User: The target is the UPF0260 protein CMQ38_10240 from Gammaproteobacteria.

Target sequence: MANEMNKTEAFWKTTALESMSREQWESLCDGCGKCCLHKLEDEDSGEIAYTRVICRYFEESSCRCQVYSERKKRVPDCVVLRPDNLQSLPWMPETCAYRLLYEGKDLPAWHPLLTGDHQAIHEAGNTVTGKVISEEFVHEDGFEEHVVKWVN

Starting nanobody: QVQLVESGGGLVQAGDSLRLSCAASGRTFISYATAWFRQAPGKEREFVAAIFGRQGYTYYADSVRGRFTISKDNAKNTVNLRMNSLKSEDTAIYYCAAKRSRLIDGFMNEGFYGYWGQGTQVTVSS

Reply: All structures and outcomes here come from computed predictions, not from measured affinities.

User: Numbering each chain sequentially, what does changing binder tyrosine 57 to arginine do? This CDR2 residue rests against target Ile48, Pro90 and Trp91.

Reply: It is predicted to strengthen binding, and the mutant becomes the template. Arg57 finds no stable partner, but the nanobody shifts: binder Arg100 gains a salt bridge to target Glu140, while binder Phe52 leaves target Trp91. The benefit may come from this repositioning.

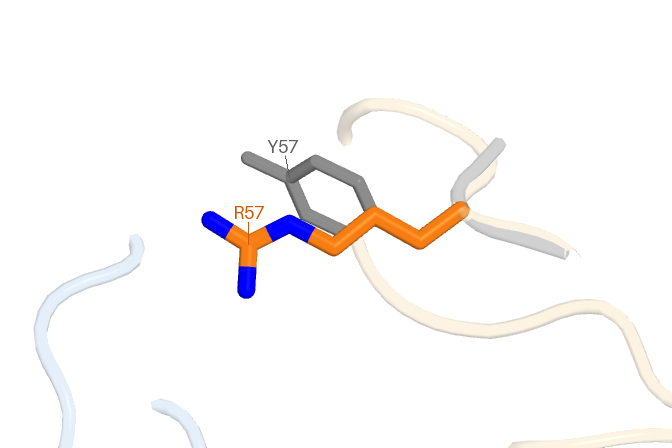
Tyrosine 57 to arginine, overlaid on the new pose, with the old side chain gray, the new one orange and no target residue (blue in these close-ups) near enough to draw. Dashes in these pictures mark polar contacts in a single prediction; the text counts only contacts that most of the models share.

User: What about aspartate 105 to valine with phenylalanine 107 to arginine, in CDR3? Asp105 hydrogen-bonds to target His38 and the Lys39 backbone and forms a salt bridge with Lys39. Phe107 touches target Asp77 and bonds to it through its backbone.

Reply: The calculation strongly disfavors the pair and finds no reliable complex. Valine cannot make side-chain hydrogen bonds, which may matter, though either substitution could be responsible.

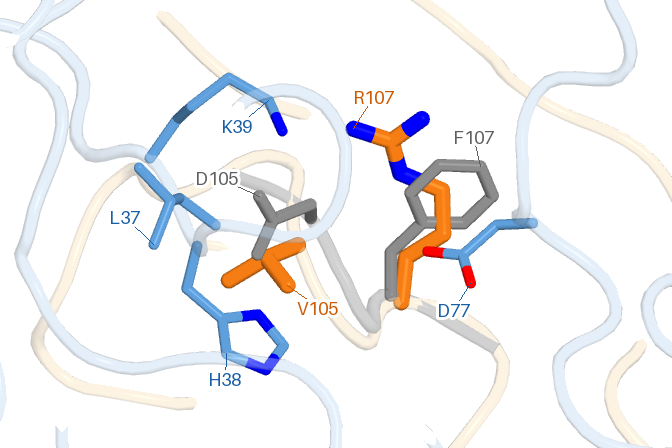
Aspartate 105 to valine and phenylalanine 107 to arginine, on the template's pose near target His38, Lys39 and Asp77.

User: And phenylalanine 112 to tyrosine? This CDR3 ring lies against target His38, Glu135 and Phe143.

Reply: That is predicted to be neutral, so it is not kept. Tyrosine still meets His38 and Phe143, and hydrogen-bonds to Glu135. The shared ring seems to matter more than the hydroxyl.

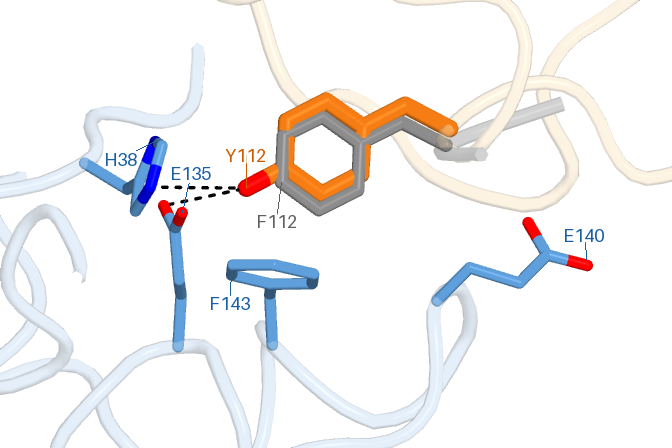
Phenylalanine 112 to tyrosine beside target His38, Glu135, Glu140 and Phe143.

User: Take serine 31 to aspartate, phenylalanine 52 to methionine and arginine 102 to tyrosine. Ser31 in CDR1 hydrogen-bonds to target Glu43, and Phe52 has no lasting contact. Arg102 in CDR3 pairs backbones with target Glu41, touches Glu43 and forms a salt bridge with Glu144.

Reply: These are expected to hurt badly, leaving the binding mode uncertain. Adding negative charge and removing positive charge probably suits this acidic patch poorly.

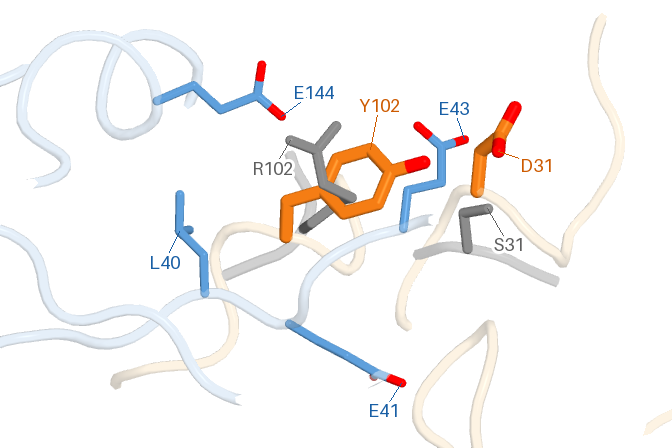
Arginine 102 to tyrosine and serine 31 to aspartate, on the template's pose near target Glu41, Glu43 and Glu144.

User: How about arginine 100 to tyrosine with phenylalanine 107 to asparagine? Arg100 in CDR3 meets target Glu140 and Asp141, and Phe107 sits on target Asp77.

Reply: Binding is predicted to weaken sharply, with no dependable placement, so the template stands. The Glu140 salt bridge and the ring at 107 disappear together, and their effects cannot be separated.

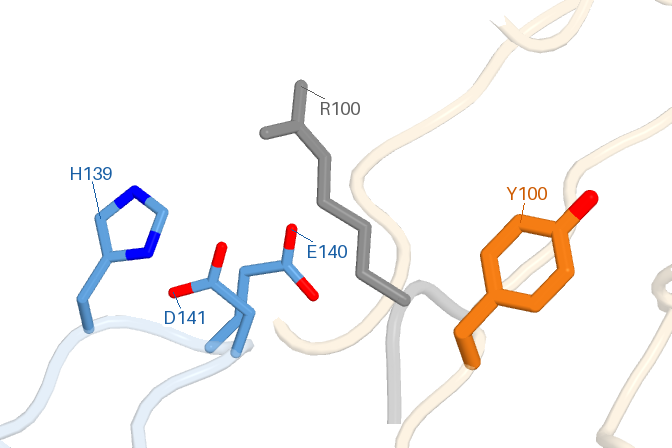
Arginine 100 to tyrosine, on the template's pose near target His139, Glu140 and Asp141.

User: Consider glycine 53 to aspartate, arginine 100 to glutamate and isoleucine 104 to glutamate. Gly53 grazes target Glu41, and Arg100 pairs with target Glu140. Ile104 bonds backbone to backbone with target Lys39 and nestles among Lys39, Glu41 and Ile48.

Reply: The combination is predicted to be highly deleterious, and no convincing complex emerges. Each new carboxylate would face a target glutamate, so repulsion is a likely cause.

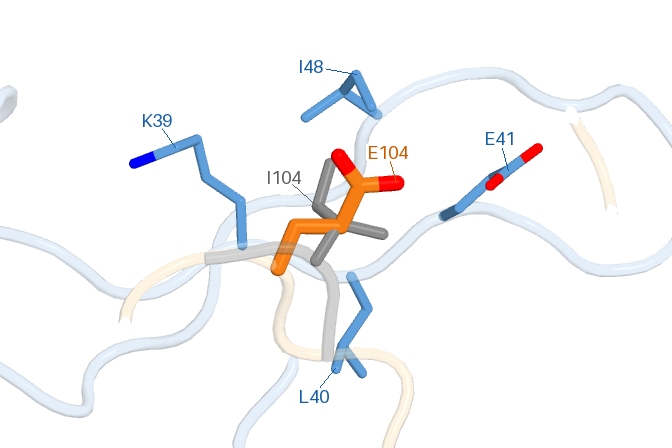
Isoleucine 104 to glutamate, on the template's pose near target Lys39, Glu41 and Ile48.

User: What of alanine 33 to tyrosine, aspartate 105 to threonine and phenylalanine 112 to tyrosine? Ala33 in CDR1 has no regular partner, Asp105 holds target His38 and Lys39, and Phe112 meets target His38, Glu135 and Phe143.

Reply: The calculation strongly favors this mutant, making it the template. Tyr33 just reaches target Glu41, and Tyr112 adds contact with target Glu140 and a hydrogen bond to Glu135. Thr105 gives up the salt bridge but keeps the hydrogen bonds and leans on Lys39. Since Tyr112 alone was neutral, the gain probably involves Tyr33, Thr105 or both.

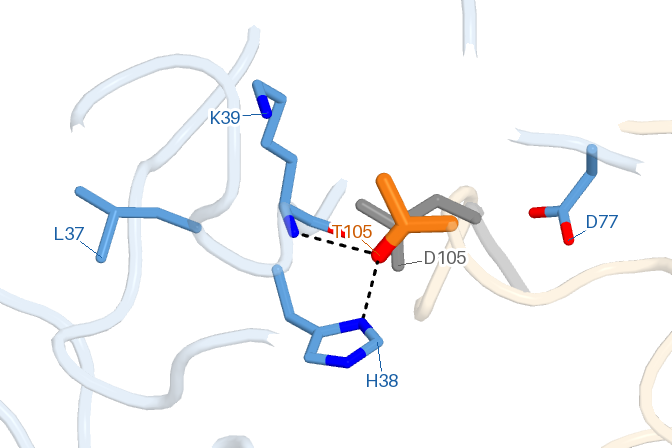
Aspartate 105 to threonine beside target Leu37, His38, Lys39 and Asp77.

User: Suppose we make isoleucine 30 to serine, arginine 57 to tyrosine and threonine 105 to aspartate. Ile30 has no consistent contact, Arg57 now forms a salt bridge with target Glu41, and Thr105 holds target His38 and Lys39.

Reply: That is predicted to be very harmful, and the pose becomes doubtful. Undoing earlier substitutions removes the Glu41 salt bridge and returns negative charge to an acidic site, which may explain it.

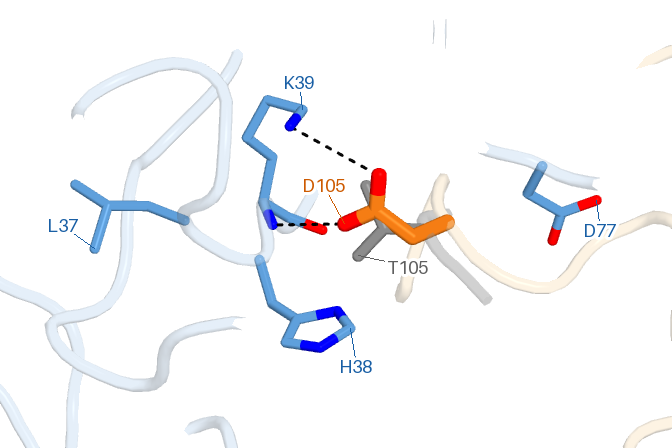
Threonine 105 to aspartate near target His38, Lys39 and Asp77.

User: And arginine 100 to leucine with phenylalanine 107 to lysine? Arg100 still touches target Glu140 and Asp141, and Phe107 target Asp77.

Reply: The pair is expected to help and goes into the template. Leu100 has no persistent contact, so the Glu140 salt bridge appears dispensable. Lys107 keeps the backbone bond to Asp77 and adds a salt bridge, while binder Phe52 settles against target Glu41 and Glu43. Charge pairing with Asp77 is a plausible, though unisolated, source of the gain.

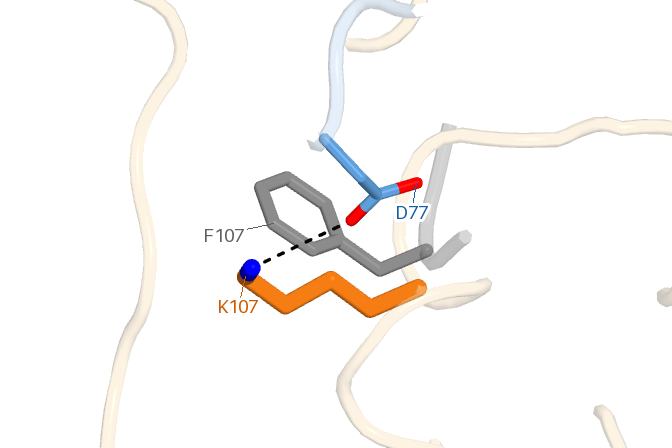
Phenylalanine 107 to lysine beside target Asp77.

User: What about tyrosine 59 to valine, leucine 103 to valine and tyrosine 112 to glycine? Tyr59 hydrogen-bonds to target Glu41, Leu103 fits against target His38, Leu40 and Phe143, and Tyr112 covers target Glu140 and Phe143.

Reply: Predicted binding weakens greatly, with no trustworthy arrangement. Every side chain shrinks, probably costing the Glu41 bond and the packing around Phe143.

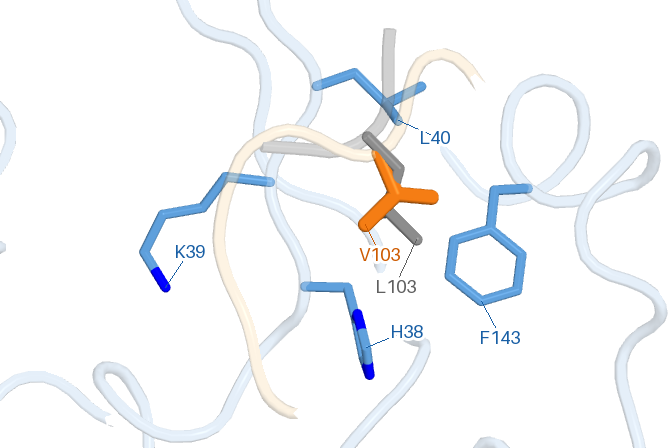
Leucine 103 to valine near target His38, Leu40 and Phe143.

User: How does arginine 102 to phenylalanine fare alone? Arg102 touches target Leu40, pairs backbones with Glu41 and forms a salt bridge with Glu144.

Reply: It is strongly disfavored by the calculation. The pose moves, Phe102 touches only Glu41, and binder Tyr33 and Ile104 lose their contacts with that glutamate. Arginine's reach and charge seem to anchor the loop.

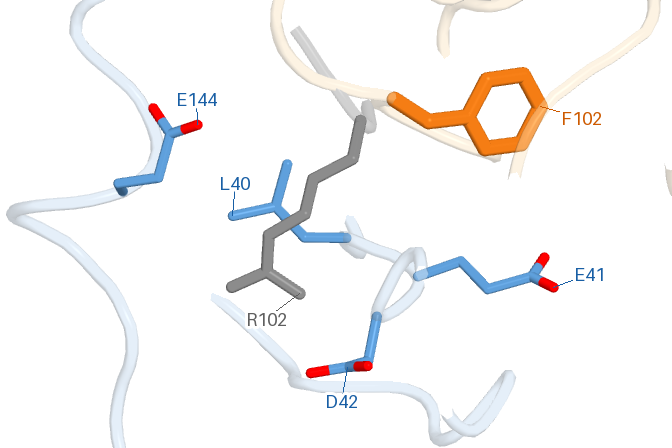
Arginine 102 to phenylalanine near target Leu40, Glu41 and Glu144.

User: And tyrosine 112 to arginine, where the ring lies on target Glu140 and Phe143?

Reply: This is expected to hurt severely, and the model cannot place the binder with confidence. Phenylalanine and tyrosine both fit here, so aromatic packing appears more valuable than positive charge, despite the nearby glutamates.

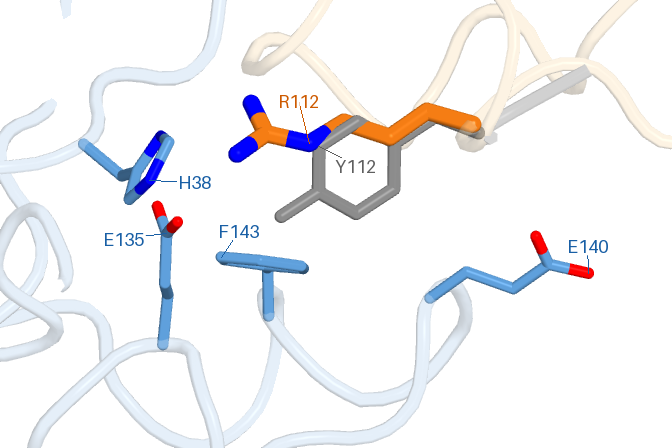
Tyrosine 112 to arginine, on the template's pose near target Glu135, Glu140 and Phe143.

User: Next is arginine 102 to methionine with lysine 107 to threonine. The old residues form salt bridges with target Glu144 and Asp77, respectively.

Reply: A large loss of binding is predicted, with the complex left ill-defined. Neither replacement can pair with a carboxylate, which fits the result for Phe102.

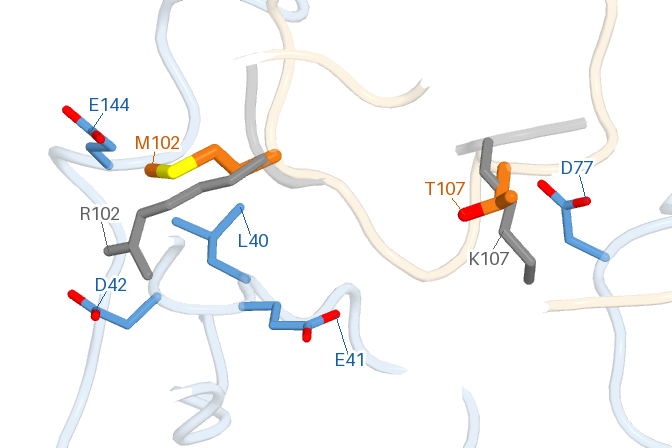
Arginine 102 to methionine and lysine 107 to threonine near target Glu41, Asp77 and Glu144.

User: What about threonine 105 to aspartate with lysine 107 to phenylalanine? Thr105 bonds to target His38 and Lys39, and Lys107 to target Asp77.

Reply: Restoring these starting residues is predicted to be very deleterious. Asp105 regains its Lys39 salt bridge but lacks the His38 hydrogen bond. Phe107 touches Asp77 without a salt bridge, and binder Met108 loses its backbone bond there. This stretch seems to prefer positive charge overall.

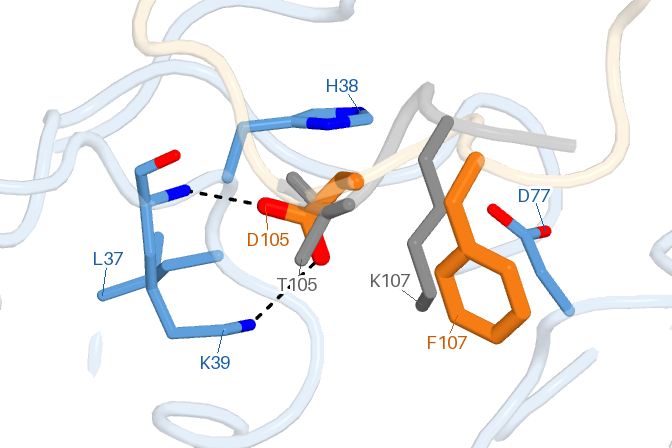
Threonine 105 to aspartate and lysine 107 to phenylalanine beside target His38, Lys39 and Asp77.

User: And serine 31 to threonine? Ser31 now only brushes target Glu43.

Reply: It is predicted to be harmless but no better, so serine stays. Thr31 makes no lasting contact, suggesting a peripheral position.

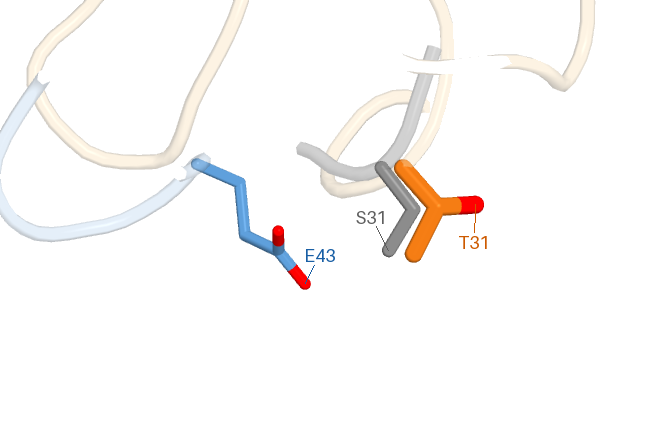
Serine 31 to threonine near target Glu43.

User: Take isoleucine 30 to leucine, arginine 54 to tyrosine and threonine 105 to valine. Ile30 skims target Glu43. Arg54 in CDR2 pairs backbones with that glutamate and forms a salt bridge with target Asp44, while Thr105 holds target His38 and Lys39.

Reply: The calculation heavily disfavors them and gives no credible pose. Losing arginine's charge or threonine's hydroxyl could each explain it.

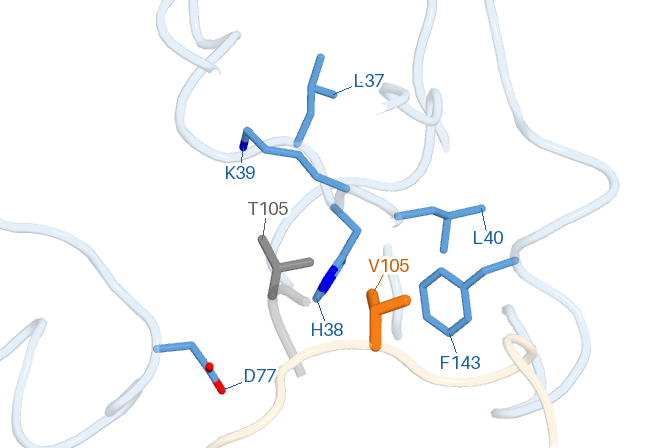
Threonine 105 to valine, on the template's pose near target His38, Lys39 and Asp77.

User: What about tyrosine 33 to tryptophan with arginine 54 to lysine? Tyr33 hydrogen-bonds to target Glu41, and Arg54 engages target Glu43 and Asp44.

Reply: They are predicted to weaken binding markedly, leaving the placement unresolved. Charge is preserved, so tryptophan's bulk and missing hydroxyl, or lysine's shorter reach, may be responsible.

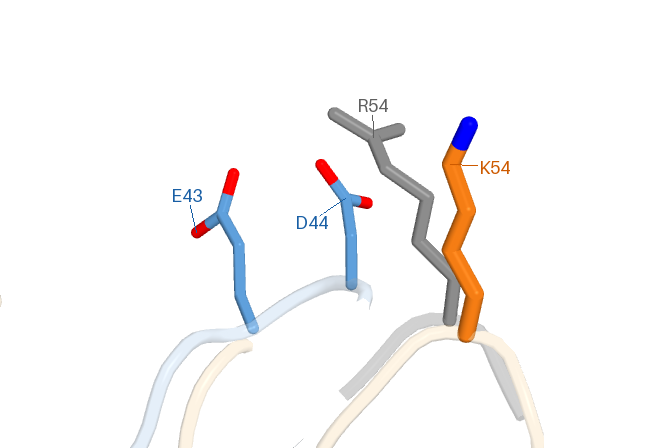
Arginine 54 to lysine, on the template's pose near target Glu43 and Asp44.

User: Which design is best overall, and what does this target want?

Reply: The best is the current template, which carries Tyr33, Arg57, Leu100, Thr105, Lys107 and Tyr112. It is predicted to bind far better than the start, with a confidently modelled interface.

Final nanobody: QVQLVESGGGLVQAGDSLRLSCAASGRTFISYYTAWFRQAPGKEREFVAAIFGRQGRTYYADSVRGRFTISKDNAKNTVNLRMNSLKSEDTAIYYCAAKLSRLITGKMNEGYYGYWGQGTQVTVSS

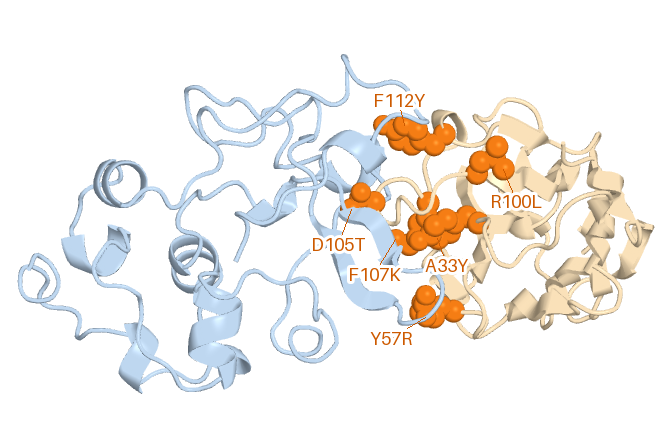
The final complex, with the target pale blue, the binder pale orange and the changed side chains as orange spheres.

The predictions favor a CDR3 that runs along the target's Lys39 to Glu41 strand, with backbone bonds from binder Ile104 and Arg102. They favor positive side chains facing particular target acids: Arg102 at Glu144, Lys107 at Asp77, Arg57 at Glu41 and Arg54 at Asp44. Binder Tyr33 and Tyr59 offer hydroxyls to target Glu41, and small, polar Thr105 suits target His38 and Lys39. Nonpolar packing comes from binder Leu103 and an aromatic ring at 112 against target Phe143, and from binder Ile104 against target Ile48.

They disfavor added acids, smaller packing residues and valine at 105, although these appear only in combined mutants. The clearest warnings come from single substitutions: avoid trading the arginine at 102 for phenylalanine, or the ring at 112 for arginine.